# Designing a minibinder against a Eubacteriales helicase

An arginine extends from a strand of this Eubacteriales helicase, offering a binder both a positive charge and a long side chain to lean against. Nearby lie a lysine, an asparagine and a hydrophobic patch. The target sequence may be just one domain of the protein.

Target: MRGIVIDPGAKPELYRLPDTLQELQRFMGGYAQRCPIDNKFAALFYLPQAGQSLPTRHYNGRWFYGRLCLVGWRNARMTDLPMPLAEELLQKFTPVEVTP

Starting binder, 84 residues: QSFLASIKDESDREDALRIIRRIEEKNGVKIDPYANKKEVKEQLLRLFPSGLEALGVEYIDYSAARAEDGIDPDDIAFLFYFAN

Structure prediction before any mutation:
């Protein structure tokens, strides 16, 4: 499944992600939750239990920590991330945020 | 430029075409995906007048979904994402 991985201190990268939530959570290293983003055809997955250890990105007034994944989202299911949206999101998250 | 040619990624084109063929089957119409974006958008709007508004909907509740034409609302919105 086409998506984006964003690790703390790293630029976002296109990545072939697992296409089940269970496997995605193993890839991310824990229980993952979905955060809606401005475009309905993508979702941001994050680890709520990462706490405030390793800051990754600031988004929509909120800091996210640990490994982040952006995936396509349609009909309440994970999908391939559409390429125009992937290009937009790669650019949007390219700046590495310094500490809060 | 044709609607399909405006979708540069092969996987995205295949997805869009699959949805178009589903619409044709369910509505008994023909949609030429090699027509320009404007023509394809106009045909879609005649079939789905609220299709552009569906792009702005953050959440669609599928638990009570009615398969009026057998086509998922997010799939219709996906076509408008590329045709708009």
């Amino acid at each position: 499944m086409r998506g984006i991985v964003i690790d703390p201190g790293a630029k976002p990268e296109l990545y072939r992600l697992p296409d089940t939530l269970q496997e995605l959570q193993r890839f991310m290293g824990g229980y993952a939750q979905r955060c809606p983003i401005d475009n309905k055809f993508a979702a941001l997955f994050y680890l709520p239990q990462a706490g405030q250890s390793l800051p990754t990105r600031h988004y929509n007034g909120r800091w996210f920590y640990g490994r982040l994944c952006l995936v396509g989202w349609r009909n309440a299911r994970m999908t391939d991330l559409p390429m125009p949206l992937a290009e937009e999101l790669l650019q949007k998250f390219t700046p590495v945020e310094v500490t809060p | 430029q044709s609607f399909l040619a405006s979708i540069k990624d092969e996987s995205d084109r295949e997805d869009a075409l699959r949805i178009i063929r589903r619409i044709e089957e369910k509505n008994g119409v023909k949609i030429d995906p090699y027509a320009n974006k404007k023509e394809v958008k106009e045909q879609l709007l005649r079939l789905f007048p609220s299709g552009l508004e569906a792009l702005g909907v953050e959440y669609i509740d599928y638990s009570a979904a009615r398969a009026e034409d057998g086509i998922d609302p997010d799939d219709i919105a996906f076509l408008f994402y590329f045709a708009n």

Every structure and outcome here is a computational prediction, and none comes from an experiment.

At the start, the binder's helix 1 pairs acids with the target's R2 and R74. Helix 3 and the loop after it meet the target's K40 and F41, while helix 5 supplies more acids and a group of aromatic rings. Each step mutates the binder and is compared with the best design so far.

## Step 1: Y59→S, S63→P

The predicted effect is neutral. Neither loop residue has a lasting contact beforehand. S59 only grazes the target's K40 and W73, and P63 stays clear, so little is gained or lost. The starting design stays.

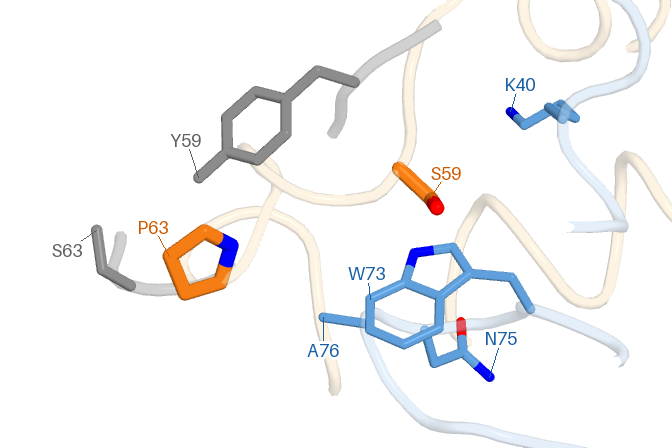
Y59→S and S63→P near the target's K40, W73, N75 and A76, with old side chains gray, new ones orange and target residues blue. In every panel, a dashed line is a polar contact in that particular model; the text goes by what most predictions agree on, which may be fewer bonds.

## Step 2: D12→M, D15→E, A54→E, Y62→T

This variant scores far below the starting design, with no reliable binding pose. The original D12 forms a salt bridge with the target's R2, rests against P82 and hydrogen-bonds to the M83 backbone. Methionine cannot supply that charge, a plausible cause. However, the mutations also alter D15's bridge to the target's R74, A54 at K40 and Y62 at N75.

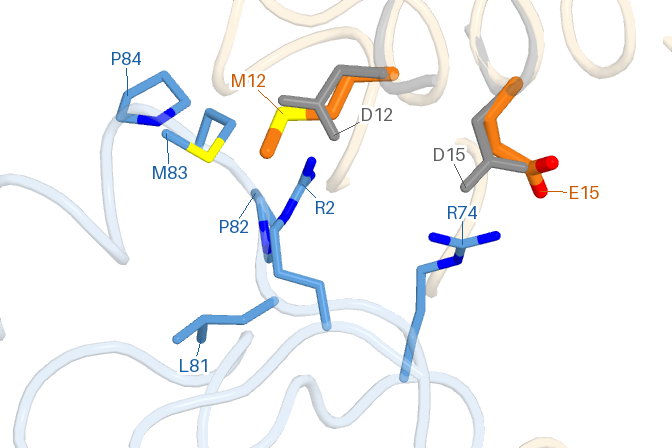
D12→M and D15→E overlaid on the earlier pose, near the target's R2, R74, P82 and M83.

## Step 3: S11→K, I19→Q, D74→H, D75→Q

The set is computed to be strongly unfavorable, and its placement is uncertain. In helix 5, D74 normally pairs with the target's K40 and D75 with its R74, and both hydrogen-bond to N75. Removing both negative charges probably outweighs changing S11, which bonds to the target's D80, or I19, which skims R74.

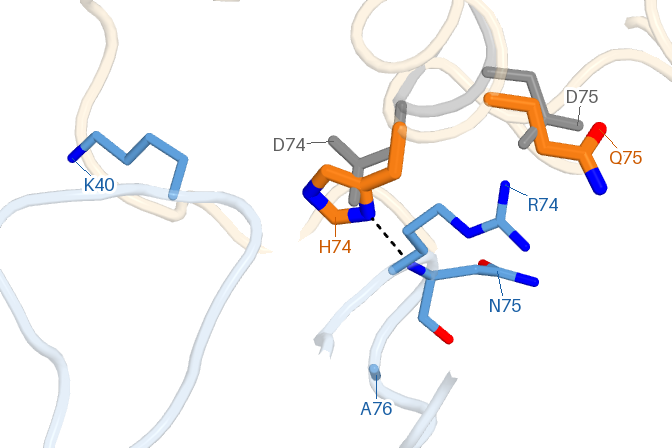
D74→H and D75→Q beside the target's K40, R74, N75 and A76.

## Step 4: I19→Y, Y81→F

The predicted effect is sharply negative, leaving no trustworthy pose. Y81 lies against the target's F41, and phenylalanine keeps the ring, so the contacts do not explain the loss. Either the missing hydroxyl or the extra bulk at binder position 19 could matter.

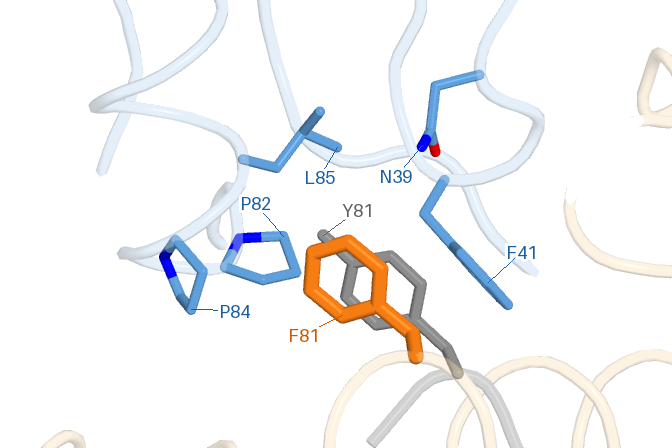
Y81→F near the target's N39, F41, P82, P84 and L85.

## Step 5: I19→Q, L55→K, D75→G, A77→G

The result falls far below the starting design and cannot be placed with confidence. L55→K puts a charge where leucine covers the target's F41, and D75→G removes a partner of its R74. I19 and A77 make only glancing contacts, but adding glycines may also loosen helix 5.

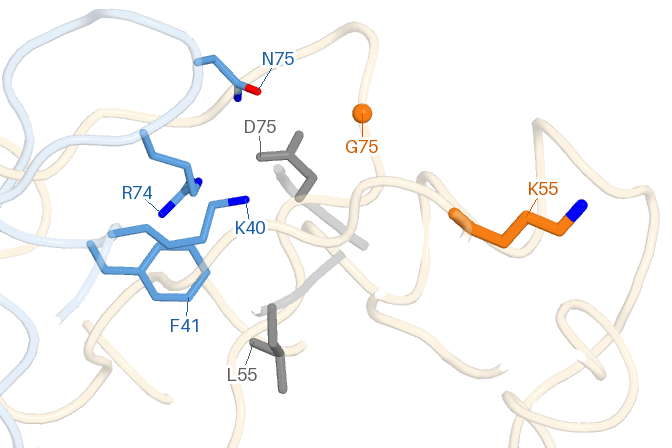
D75→G and L55→K superposed on the earlier pose, with the target's K40, F41, R74 and N75.

## Step 6: A54→S, L55→G, V57→A, Y62→F

These mutations are computed to be unfavorable. All four positions disengage: the backbone hydrogen bonds from 54 and 57 to the target's K40 disappear, as do the contacts of 55 with F41 and 62 with N75. Backbone bonds need no particular side chain, so their loss suggests that the whole segment shifts.

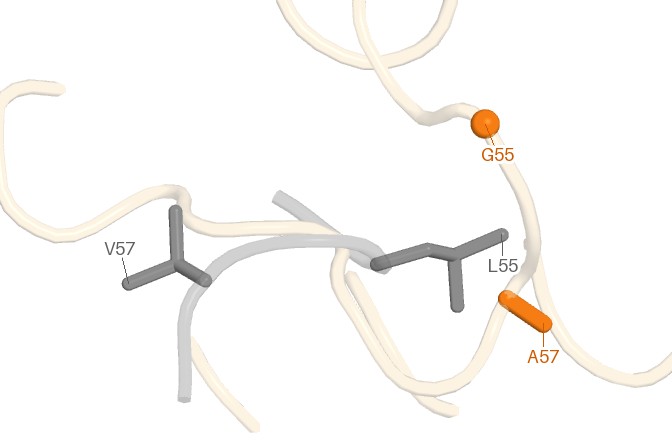
L55→G and V57→A, with the old binder overlaid on the new pose and no target residue close enough to draw.

## Step 7: L55→K, Y62→R, D72→A

The variant scores below the starting design. K55 leaves the target's F41, R62 leaves N75, and A72 only brushes N75. The unmutated A54 and V57 also lose their bonds to the target's K40. Perhaps leucine holds this segment in place, or the added positive charge suits a basic surface poorly.

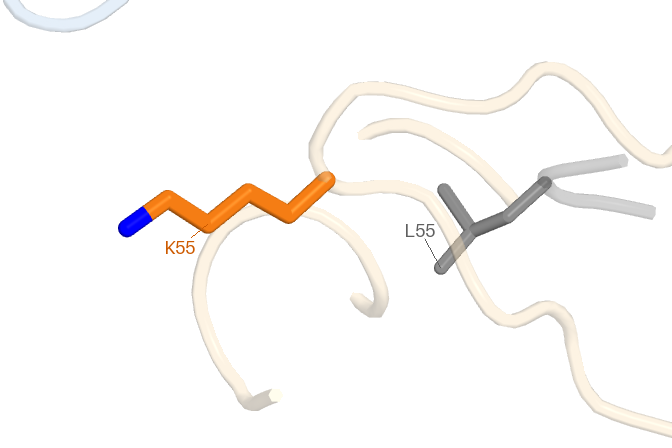
L55→K, with the old binder fitted to the new pose and no target residue in drawing range.

## Step 8: I19→V, D75→Y

Here the predicted effect is strongly negative, and no dependable pose emerges. Valine only trims a marginal contact, whereas tyrosine replaces the carboxylate that engages the target's R74 and N75. D75 is the likelier explanation, though every mutation of it so far has come with one at I19.

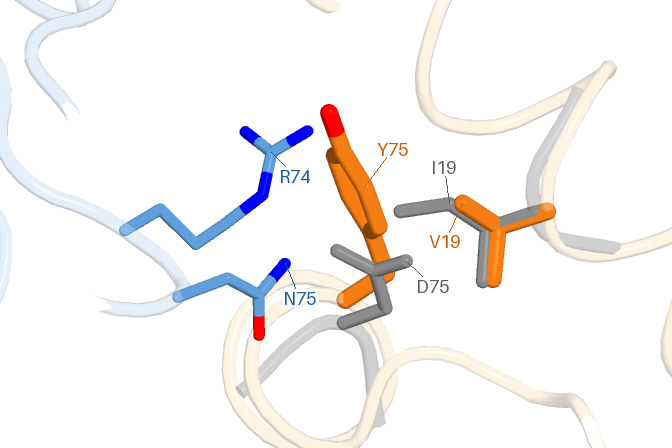
D75→Y and I19→V placed on the earlier pose, beside the target's R74 and N75.

## Step 9: F78→Y, F82→W

The pair is computed to be favorable and gives the new best design so far. In helix 5, Y78 keeps phenylalanine's contacts with the target's F41, R74 and P82. The larger W82 spans the target's P82 as well as P84, and the binder's Y81 now reaches L85. Aromatic faces fit well against proline rings, so broader coverage may explain the gain.

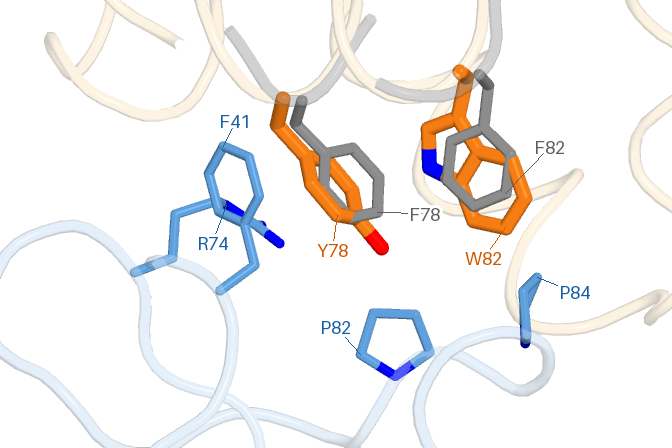
F78→Y and F82→W against the target's F41, R74, P82 and P84.

## Step 10: D15→A, D72→P, W82→F

This variant scores about level with the best design so far, which stays. A15 gives up the salt bridge to the target's R74, while P72 still rests against N75. The binder's F82 and Y78 lose the target's P82 and Y81 loses L85, but S11 gains a hydrogen bond to D80. Neither D15's bridge nor the tryptophan appears essential, although opposing effects could cancel.

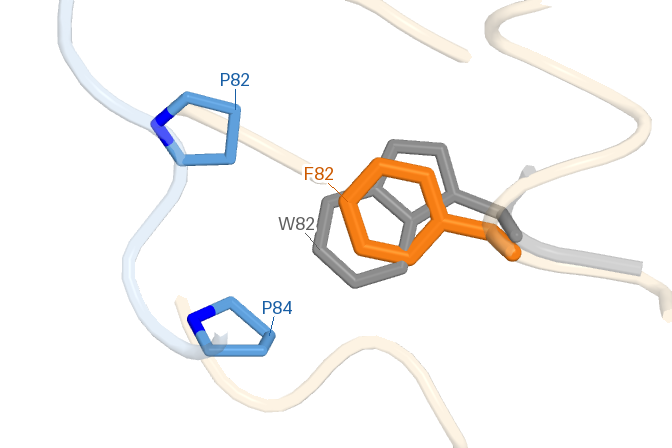
W82→F beside the target's P82 and P84.

## Step 11: D9→P, A54→K, V57→I, D74→E

The predicted effect is heavily negative, with the pose unresolved. Proline removes the charge that D9 pairs with the target's R2, and K54 adds a positive charge near its K40, which V57 also grazes. Glutamate keeps D74's charge but may be too long for the fit among the target's K40, R74 and N75. These causes cannot be separated.

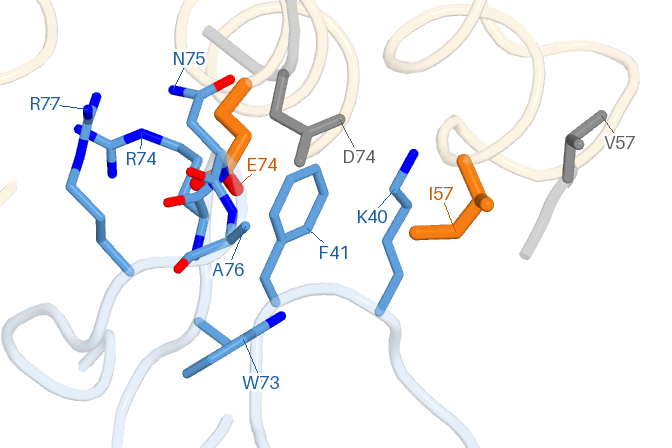
D74→E and V57→I overlaid on the earlier pose, near the target's K40, F41, R74 and N75.

## Step 12: A16→V, Y59→S, D72→P

The combination scores above the best design so far and replaces it. S59 now hydrogen-bonds to the target's backbone at N75 and A76, where tyrosine made no lasting contact. V16 stays off the target, and P72 touches N75 only lightly. The binder's D15 loses its bridge to R74 and sits near the like-charged D80 of the target.

Serine's small polar side chain may account for the gain. Yet Y59→S and D72→P each appeared in a neutral step, so the surrounding sequence probably matters.

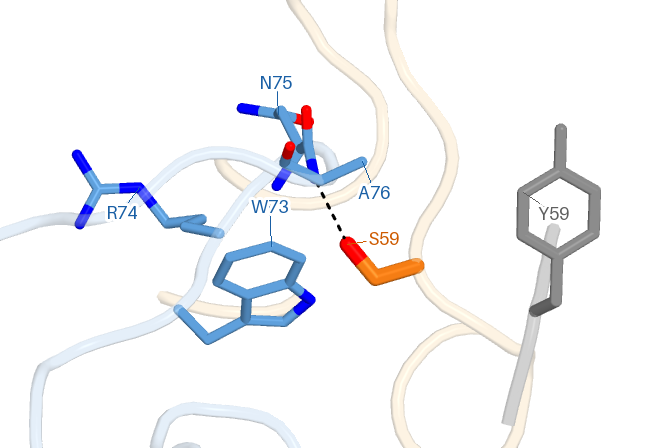
Y59→S, with the old binder superposed on the new pose, near the target's W73, R74, N75 and A76.

## Step 13: A54→K, L55→R, D75→F

This set is computed to be very unfavorable, with no convincing pose. Positive charges replace A54 and L55 beside the target's K40 and F41, inviting repulsion from the lysine. Phenylalanine at 75 can neither pair with the target's R74 nor hydrogen-bond to N75 through its side chain.

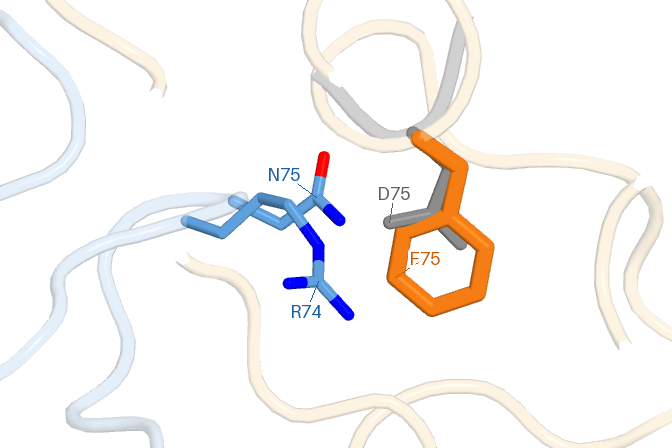
D75→F on the earlier pose, next to the target's R74 and N75.

## Step 14: Q1→S, I60→E

The score is essentially unchanged, and the mutations are not kept. Position 1 stays away from the target, and E60 loses only isoleucine's faint contact with the target's N75 and A76. Both loop positions seem peripheral.

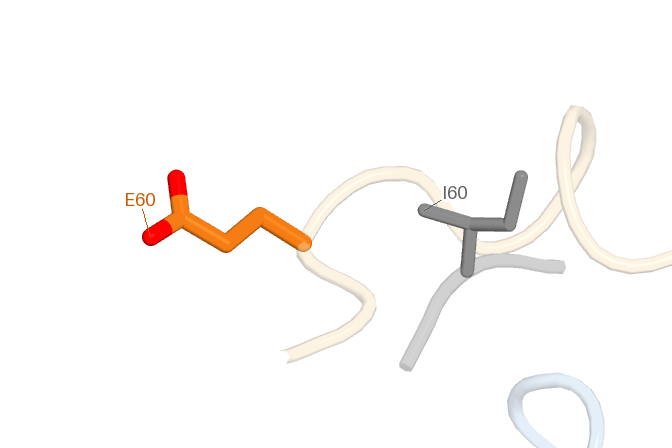
I60→E, with the old binder overlaid on the new pose and no target residue near enough to show.

## Step 15: P72→S, D75→S

The variant scores far below the best design so far, and its pose is unreliable. P72 only skims the target's N75, so suspicion falls on D75, this time with I19 intact. Serine can hydrogen-bond but cannot form the salt bridge to the target's R74.

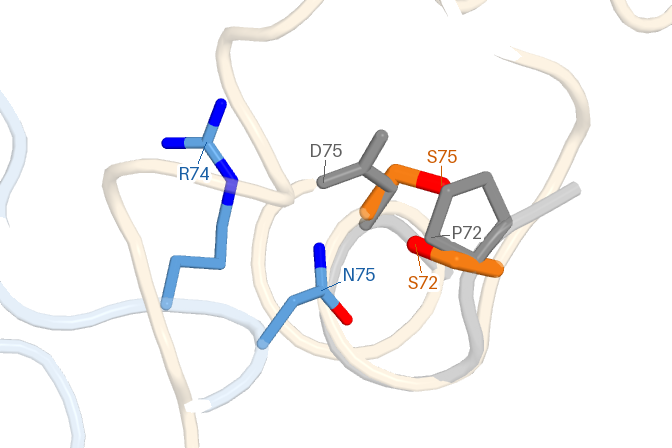
D75→S and P72→S superposed on the earlier pose, with the target's R74 and N75.

## Step 16: R22→T, L52→E, A54→L, S63→P

The predicted effect is positive, and all four mutations are kept. L54 preserves the backbone hydrogen bond to the target's K40, P63 brushes its R77, and T22 and E52 make no lasting contact. The contacts do not explain the gain, though a more negative binder may suit this basic site.

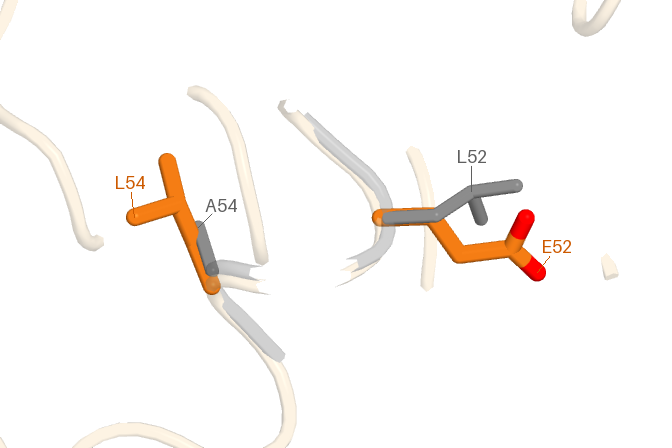
A54→L and L52→E, with no target residue close enough to draw.

## What this target wants from a binder

The best design overall combines steps 9, 12 and 16. It scores far above the start, with a confidently predicted interface.

Final binder: QSFLASIKDESDREDVLRIIRTIEEKNGVKIDPYANKKEVKEQLLRLFPSGEELLGVESIDYPAARAEDGIPPDDIAYLFYWAN

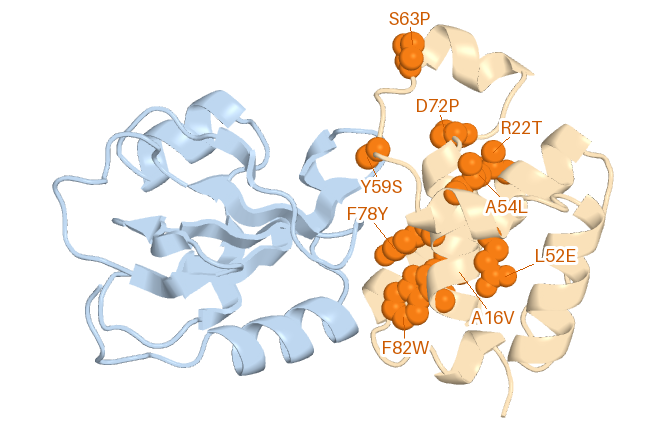
The final complex, with the target pale blue, the binder pale orange and side chains that differ from the start as orange spheres.

The predictions favor acids facing the target's basic residues. D75 has the strongest case: it engages the target's R74 and N75, and every variant replacing it scores far lower, though none changes it alone. The binder's D74 pairs with K40, D9 and D12 with R2, and, in the final model, D61 with R77. D15 appears dispensable.

They also favor hydrophobic cover. The binder's L55, Y78 and Y81 meet the target's F41, while Y78 and W82 lie against its P82 and P84, respectively. Alongside, the binder's backbone at 54 and 57 bonds to the target's K40, a small polar S59 reaches the backbone of N75 and A76, and Y62 rests against N75.

The predictions argue against removing the central aspartates, putting positive charges at binder positions 54 and 55, or stripping away L55's side chain. Even conservative swaps such as D74→E and Y81→F call for caution, since each appears only in a variant that scores far lower.